Designing a nanobody against a bacterial HPr domain

A surface that mixes charged and nonpolar side chains poses a chemical problem: a binder must cover the greasy parts while leaving the charges satisfied, either by new partners or by water. Here that surface lay on the helices, strands and loops of a bacterial HPr domain-containing protein, and the binder was a nanobody. All structures and binding outcomes were computed with a model, and none was measured.

Target sequence: MSAAPTVEKQFTVRSELGLHARPAGRLASIAGRFECEITLGRGDEWVSGSSVLSILCLAAIQGTTLRVRAIGADAEQAVMELGALIESEDDEANSGSA

Starting nanobody: DVQLVESGGGLVQAGGSLGLSCAASGTISSTYVMGWYRQAPGKQREMVATSTSGGDTAYADSAKGRFTISRDNAKNTVYLQMNSLKPEDTAVYYCNYVKISYSSPNIPYWGQGTQVTVSS

Predicted starting complex, target first:
């Protein structure tokens, strides 16, 4: 049996714009803050949570269920912060200076 | 700027129960992670339980089955019900708040801590 604990939770994309470049960039930035290996899954496709381009390739639209997997010391907090972002709405999509 | 006010700590006999609460005030985001960490003397601070504003939860192995995190989103308050307490649960318990947004980095905020002491 492998020794390192793996944390995995599922989250549903809430933004009407999906996981576009802004949230993808934030996901990668959050993932980079933790001392754990982070991957995101859609169906059978798994990508590095540290790569904006790879995250975008998931093409996750509103309603897509993503799995967040983390291995390492910070795994629980990492999964919770990443998941909260996935399920948040785009807080700046409509914020123009009007 | 976020202020966290913790309450509910104290002295309890082994096998007993305590409830902690933490109210967040100030500039509170719609999406956040709140939770509880603890630090015993001579040990590193460790996560106990966390909850997202959307209702997802996570627990440390030491807390599973004994502790329950819950939240009141209207009051931006998180609670930790601790049952079947053991002397090894003795620690200062800290509330934690982390803002989650597309546009800004996560900044953690911490409470002052509340002492929980479990006598044998």
């Amino acid at each position: 049996m492998s020794a390192a604990p793996t944390v995995e939770k599922q989250f549903t994309v809430r933004s009407e714009l999906g996981l576009h470049a802004r949230p993808a960039g934030r996901l990668a930035s959050i993932a980079g803050r933790f001392e754990c290996e982070i991957t995101l899954g859609r169906g059978d496709e798994w990508v590095s949570g540290s790569s904006v381009l790879s995250i975008l390739c998931l093409a996750a639209i509103q309603g897509t269920t993503l799995r967040v997997r983390a291995i390492g010391a910070d795994a629980e907090q990492a999964v919770m912060e990443l998941g909260a972002l996935i399920e948040s709405e785009d807080d700046e999509a409509n914020s123009g200076s009007a | 700027d976020v202020q966290l006010v913790e309450s509910g700590g104290g002295l309890v006999q082994a096998g007993g129960s305590l409830g902690l609460s933490c109210a967040a005030s100030g500039t509170i985001s719609s999406t956040y992670v709140m939770g509880w960490y603890r630090q015993a003397p001579g040990k590193q601070r460790e996560m106990v339980a966390t909850s997202t504003s959307g209702g997802d939860t996570a627990y440390a192995d030491s807390a599973k089955g004994r502790f329950t995190i819950s939240r009141d989103n209207a009051k931006n308050t998180v609670y930790l019900q601790m049952n079947s307490l053991k002397p090894e649960d003795t620690a200062v318990y800290y509330c934690n708040y982390v803002k989650i947004s597309y546009s800004s980095p996560n900044i953690p905020y911490w409470g002052q801590g509340t002492q929980v002491t479990v006598s044998s």

Numbering runs sequentially along each chain, without an antibody scheme. At the start, the binder's T31, V33, T52 and I100 covered the target helix bearing M80, E81 and A84. The CDR2 loop met the target's strand at K9 and F11, and CDR3 reached toward its R26. Each candidate was compared with the parent sequence, meaning the best design up to that point.

The S101E+S103Y variant was predicted to bind the target far worse. In CDR3, the backbone of S101 had hydrogen-bonded to target R26, and S103 to target E92. With both serines enlarged, the model found no reliable placement for the binder, so neither swap could be blamed individually.

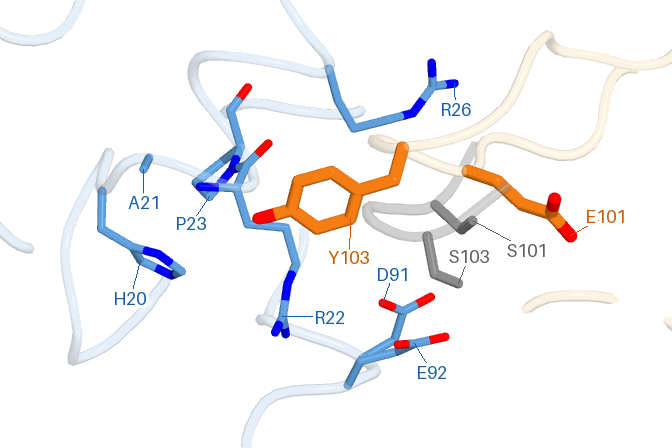
S101E+S103Y is overlaid on the parent's pose near target R26 and E92, with old side chains gray, new ones orange and target residues blue. Each close-up shows one of several predicted models, with close polar atoms joined by dashes; the text goes by what most predictions agree on, which may be fewer bonds.

Next came A58L, which gave a tighter predicted binder than the parent sequence. This CDR2 alanine had touched only the target's M80, whereas leucine also reached V7, K9 and E76. It probably filled space between strand and helix, where even charged residues offer nonpolar stems. Although binder Y102 lost a hydrogen bond to the backbone of target S88, A58L was carried forward.

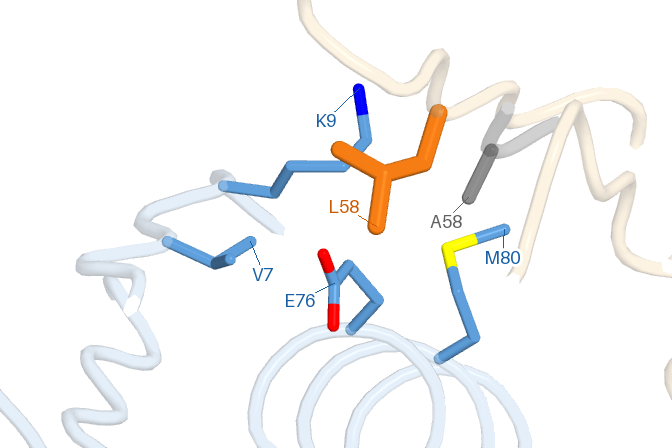
A58L is shown with target V7, K9, E76 and M80.

Carrying P108E, the binder was expected to attach more firmly. The CDR3 proline had made no lasting contact, while glutamate hydrogen-bonded to target Q77. Binder T31 and T52 also gained hydrogen bonds to target S88 and E87, respectively. Together these bonds may have outweighed the new charge's closeness to target E81 and the loss of contacts at binder I100 and Y102. P108E joined the parent sequence.

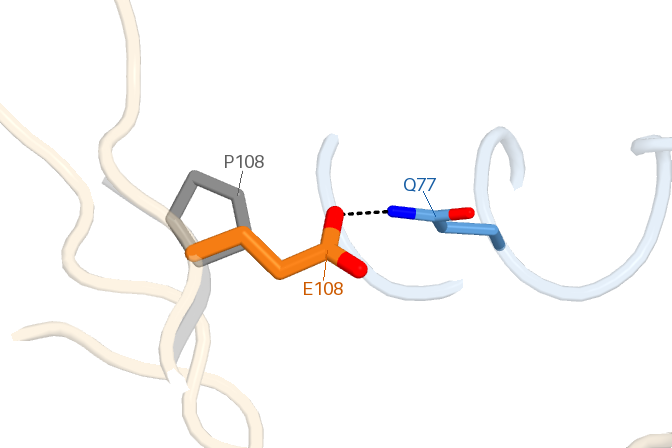
P108E is shown with target Q77.

Predicted affinity for the S103Q variant went down. By now S103 had no stable partner, and glutamine only grazed the target's R22 and R26. Neighboring binder Y102 traded target A93 for S88, but these small shifts did not clearly explain the loss.

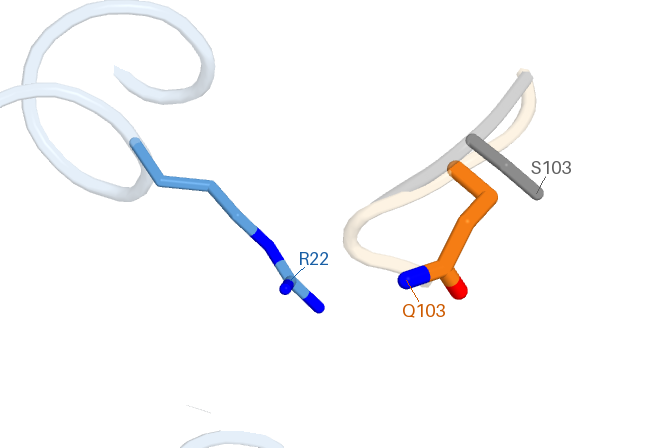
S103Q is shown with target R22.

With V98R, modelled affinity was sharply lowered. The CDR3 valine had rested against target E81, and arginine formed a salt bridge with it. However, the hydrogen bonds from binder S101 to target R26 and from binder E108 to target Q77 disappeared. The long side chain probably disturbed the surrounding fit, at a cost that one ion pair could not repay.

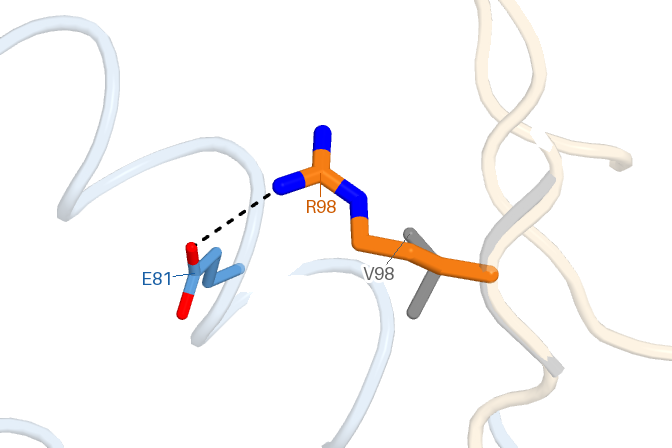
V98R is shown with target E81, the parent overlaid on the variant's pose.

The S30K variant was predicted to bind about equally well. In CDR1, serine had brushed target E92, and lysine merely brushed E89 instead. No salt bridge formed, which suggested that a charge at the rim gains little from simply being near acidic residues. The parent was retained.

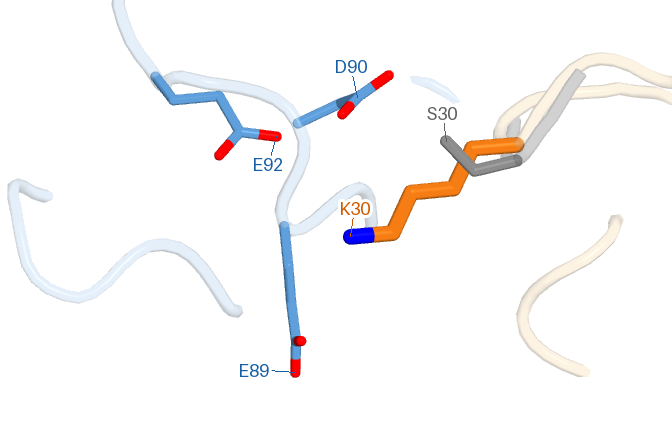
S30K is shown with target E89, D90 and E92.

The pair D56S+Y102K produced a tighter binder in the model. In CDR2, D56 had lain against target F11 with its negative charge close to target E87. Serine kept the F11 contact and replaced that likely repulsion with a hydrogen bond. In CDR3, Y102 had leaned on the target's R22, R26 and A93, while lysine only skimmed the last two. This comparison could not divide the credit, and both swaps entered the parent sequence.

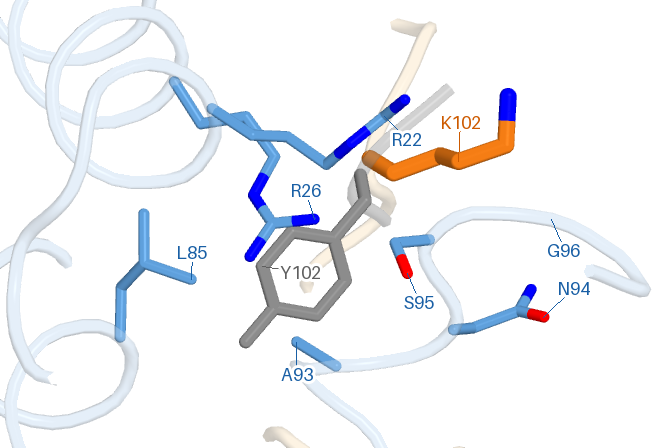
Y102K is shown with target residues including R22, R26 and A93.

With I100R in CDR3, the binder was expected to hold on much less firmly. Isoleucine had sat against target E81. Arginine lay against the target's L85 and R26 instead, bringing two positive charges together. Repulsion and the loss of a compact nonpolar contact were plausible causes.

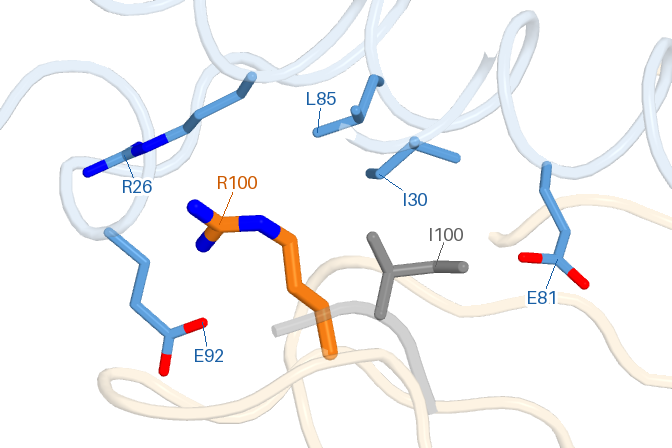
I100R is shown with target residues including R26, E81 and L85.

Predicted affinity for G54M stayed about the same. The CDR2 glycine had made a backbone hydrogen bond to target R14, whereas methionine lay along the target's R14 and E87. There was evidently room for a flexible side chain, but the exchange brought no clear benefit and was not kept.

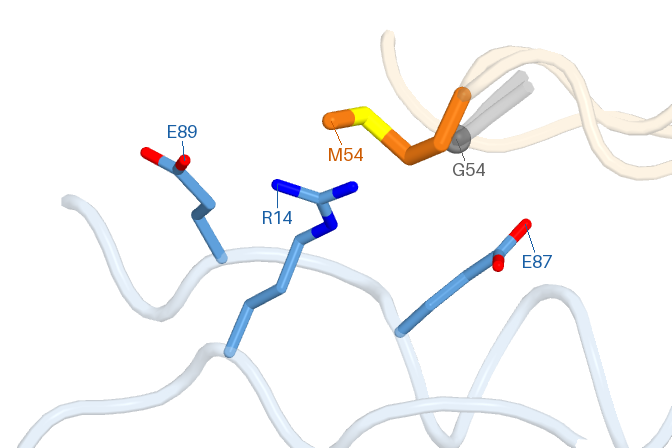
G54M is shown with target R14, E87 and E89.

For S53T+S56Y, computed affinity was greatly lowered. Binder S53 had lacked a regular contact, while S56 had touched target F11 and bonded to E87. The variant had no dependable pose. Tyrosine may have crowded that spot, though the added branch at binder position 53 could also have strained CDR2.

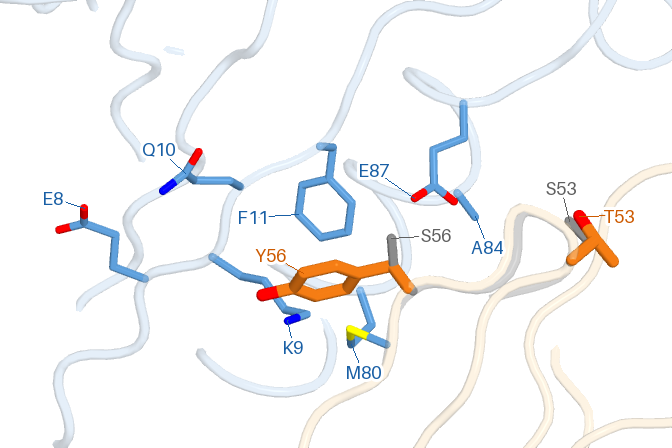
S53T+S56Y is overlaid on the parent's pose near target K9, F11 and E87.

The L58T variant bound far worse, according to the prediction. Leucine had spanned the target's V7, E76 and M80, but threonine reached only M80, as alanine once had. All three residues thus fitted one interpretation: this position benefited from a nonpolar side chain long enough to bridge strand and helix.

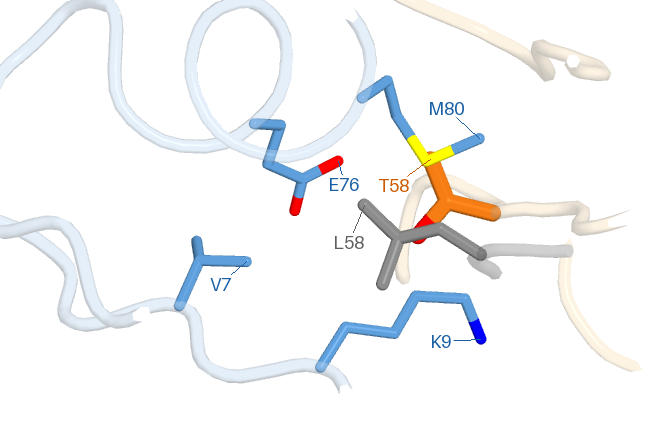
L58T is shown with target V7, K9, E76 and M80.

The candidate N106D was modelled as about as tight a binder as its parent. The CDR3 asparagine had hydrogen-bonded to target E81. Aspartate gained a salt bridge to target R33 but stood near the like charge of E81, so gain and penalty may have cancelled. Asparagine stayed.

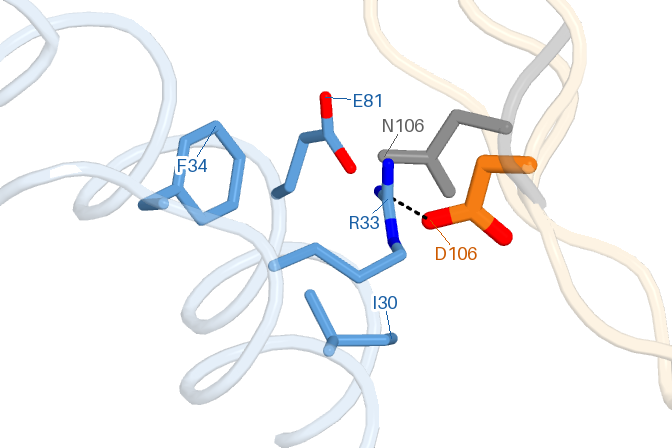
N106D is shown with target I30, R33, F34 and E81.

Carrying S56D, the binder was expected to attach less firmly. The restored aspartate formed a salt bridge with target K9, yet again put negative charge beside target E87 in place of serine's hydrogen bond. Binder E108 also came close to the like-charged target E81. Because K102 remained, this reversal showed that the model preferred serine at 56 in its own right, while leaving the value of Y102K unresolved.

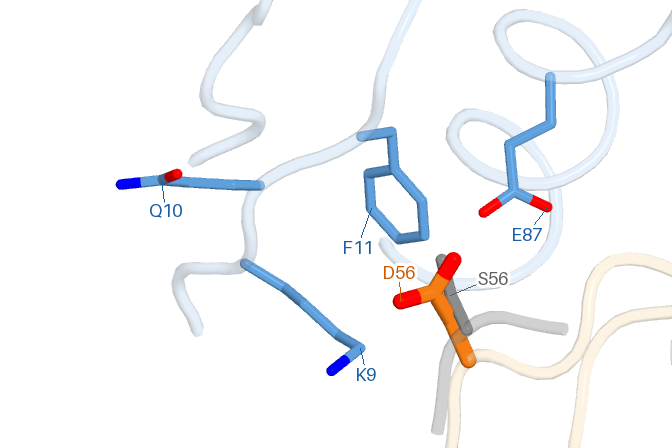
S56D is shown with target K9, Q10, F11 and E87.

Predicted affinity for N106H was essentially unchanged. Histidine gave up asparagine's bond to target E81, and instead leaned on target R33 and hydrogen-bonded to it. With three different polar residues faring alike, this position appeared able to change partners at little cost. The parent again stood.

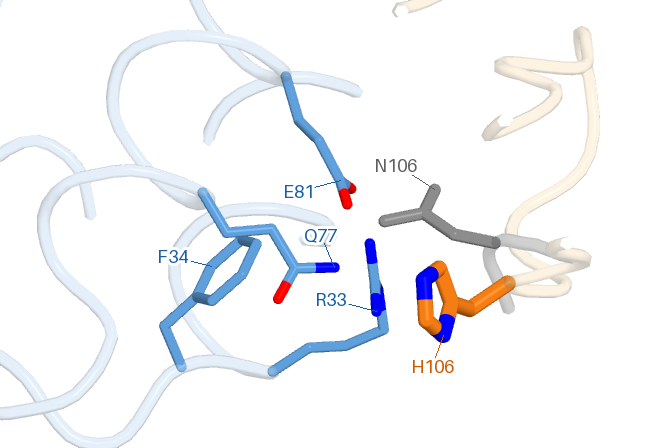
N106H is shown with target R33, F34, Q77 and E81.

With S51P, modelled affinity fell steeply. This CDR2 serine had made only glancing contact with target M80, yet the variant could not be placed with confidence. Proline restricts the backbone and removes its amide hydrogen, so it may have distorted the segment that presents T52 and the following loop to the target.

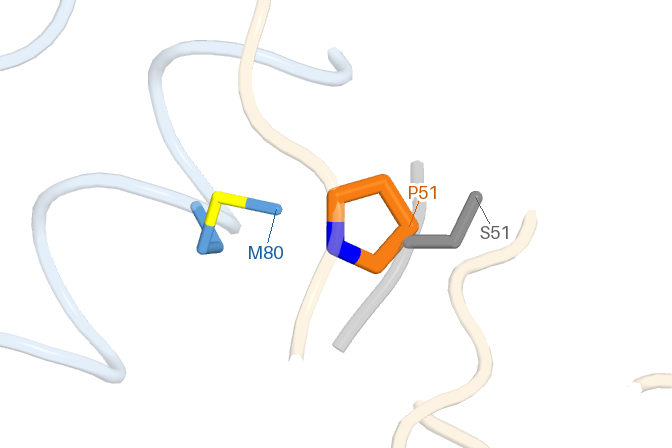
S51P is overlaid on the parent's pose near target M80.

The P105D variant was predicted to bind about as well as the parent. The CDR3 proline had scarcely reached target R33, while aspartate settled against it in a salt bridge. An exposed ion pair competes with water, which may explain the lack of gain. The swap was left behind.

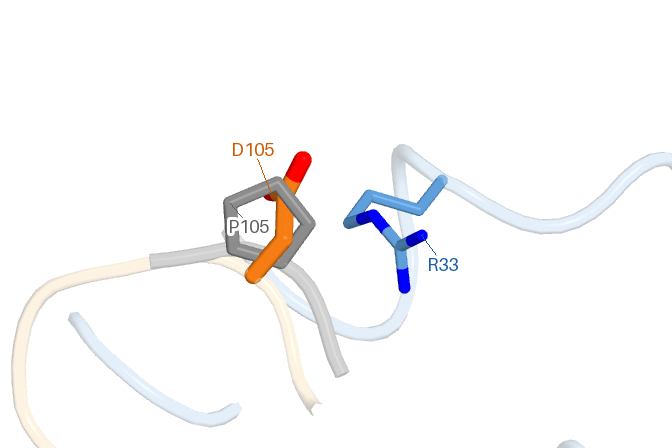
P105D is shown with target R33.

The pair S56N+T57S also matched the parent in computed affinity. Asparagine preserved serine's contact with target F11 and its bond to E87, and additionally touched K9. At binder position 57, the hydrogen bond to target K9 came from the backbone and survived the change. These conservative swaps kept the existing interactions but were not adopted.

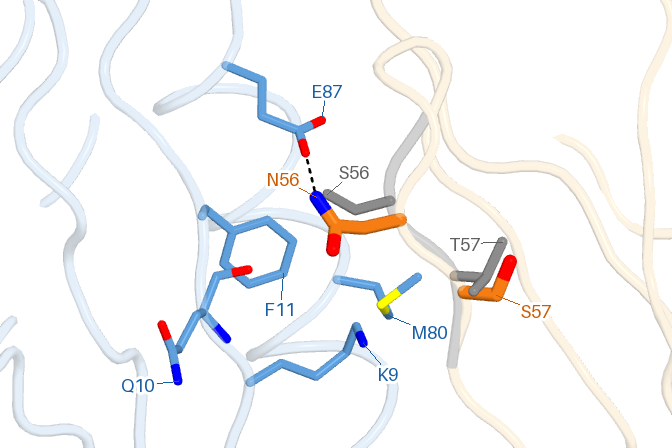
S56N+T57S is shown with target residues including K9, F11 and E87.

Bearing G54D, the binder was expected to attach far less firmly. Glycine had bonded through its backbone to target R14, and with aspartate no credible pose emerged. Since methionine had been tolerated, simply losing glycine was an unlikely cause. A negative charge near target E87 was a more plausible one.

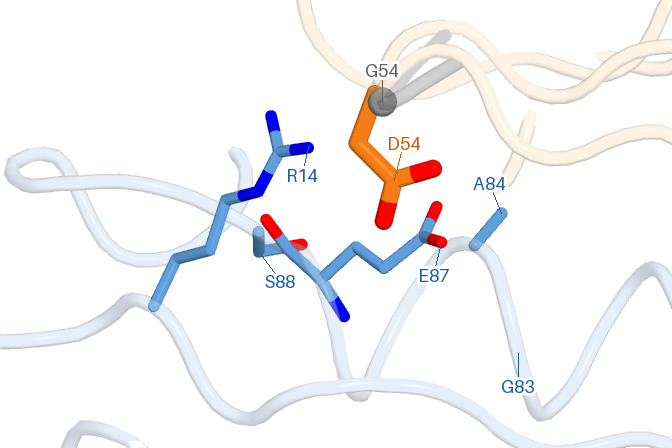
G54D is overlaid on the parent's pose near target R14, E87 and S88.

Predicted affinity for S56F dropped sharply. Phenylalanine could not supply the hydroxyl with which serine had bonded to target E87, and the model gave no trustworthy complex. Target F11 might have seemed a natural partner for a ring, but this result, like the earlier tyrosine pair, suggested too little room.

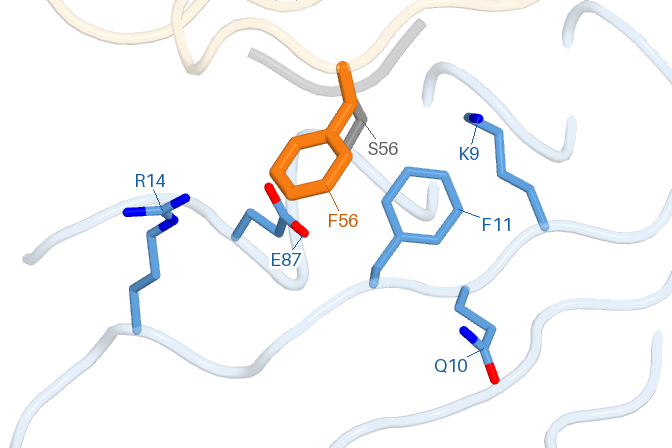
S56F is overlaid on the parent's pose near target K9, F11, R14 and E87.

The best design overall carried D56S+A58L+Y102K+P108E. It was predicted to bind far better than the starting nanobody, although the model was only moderately confident in its interface.

Final sequence: DVQLVESGGGLVQAGGSLGLSCAASGTISSTYVMGWYRQAPGKQREMVATSTSGGSTLYADSAKGRFTISRDNAKNTVYLQMNSLKPEDTAVYYCNYVKISKSSPNIEYWGQGTQVTVSS

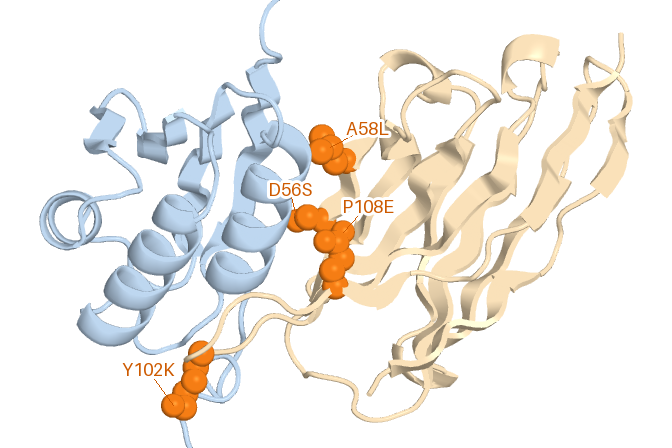
The final complex has the target in pale blue, the binder in pale orange and the side chains that differ from the start as orange spheres.

Taken together, the predictions favored a binder that covered the target's M80, E81 and A84 with compact side chains, here V33, T52, V98 and I100, and bridged its V7, E76 and M80 with leucine at 58. Beside target F11 and E87, they favored a small, neutral hydrogen-bonding residue at binder position 56. Around this core, binder E108 bonded to target Q77, T31 to target S88 and T52 to target E87, while the backbone at binder positions 54 and 57 held the target's R14 and K9.

Binder positions 30, 105 and 106 accepted the swaps tried without gain, and no added salt bridge improved predicted binding. The predictions argued against acids at binder positions 54 and 56, an aromatic ring at 56, a short side chain at 58, arginine at 98 or 100, proline at 51 and glutamine at 103. Above all, they favored a close nonpolar fit supported by hydrogen bonds.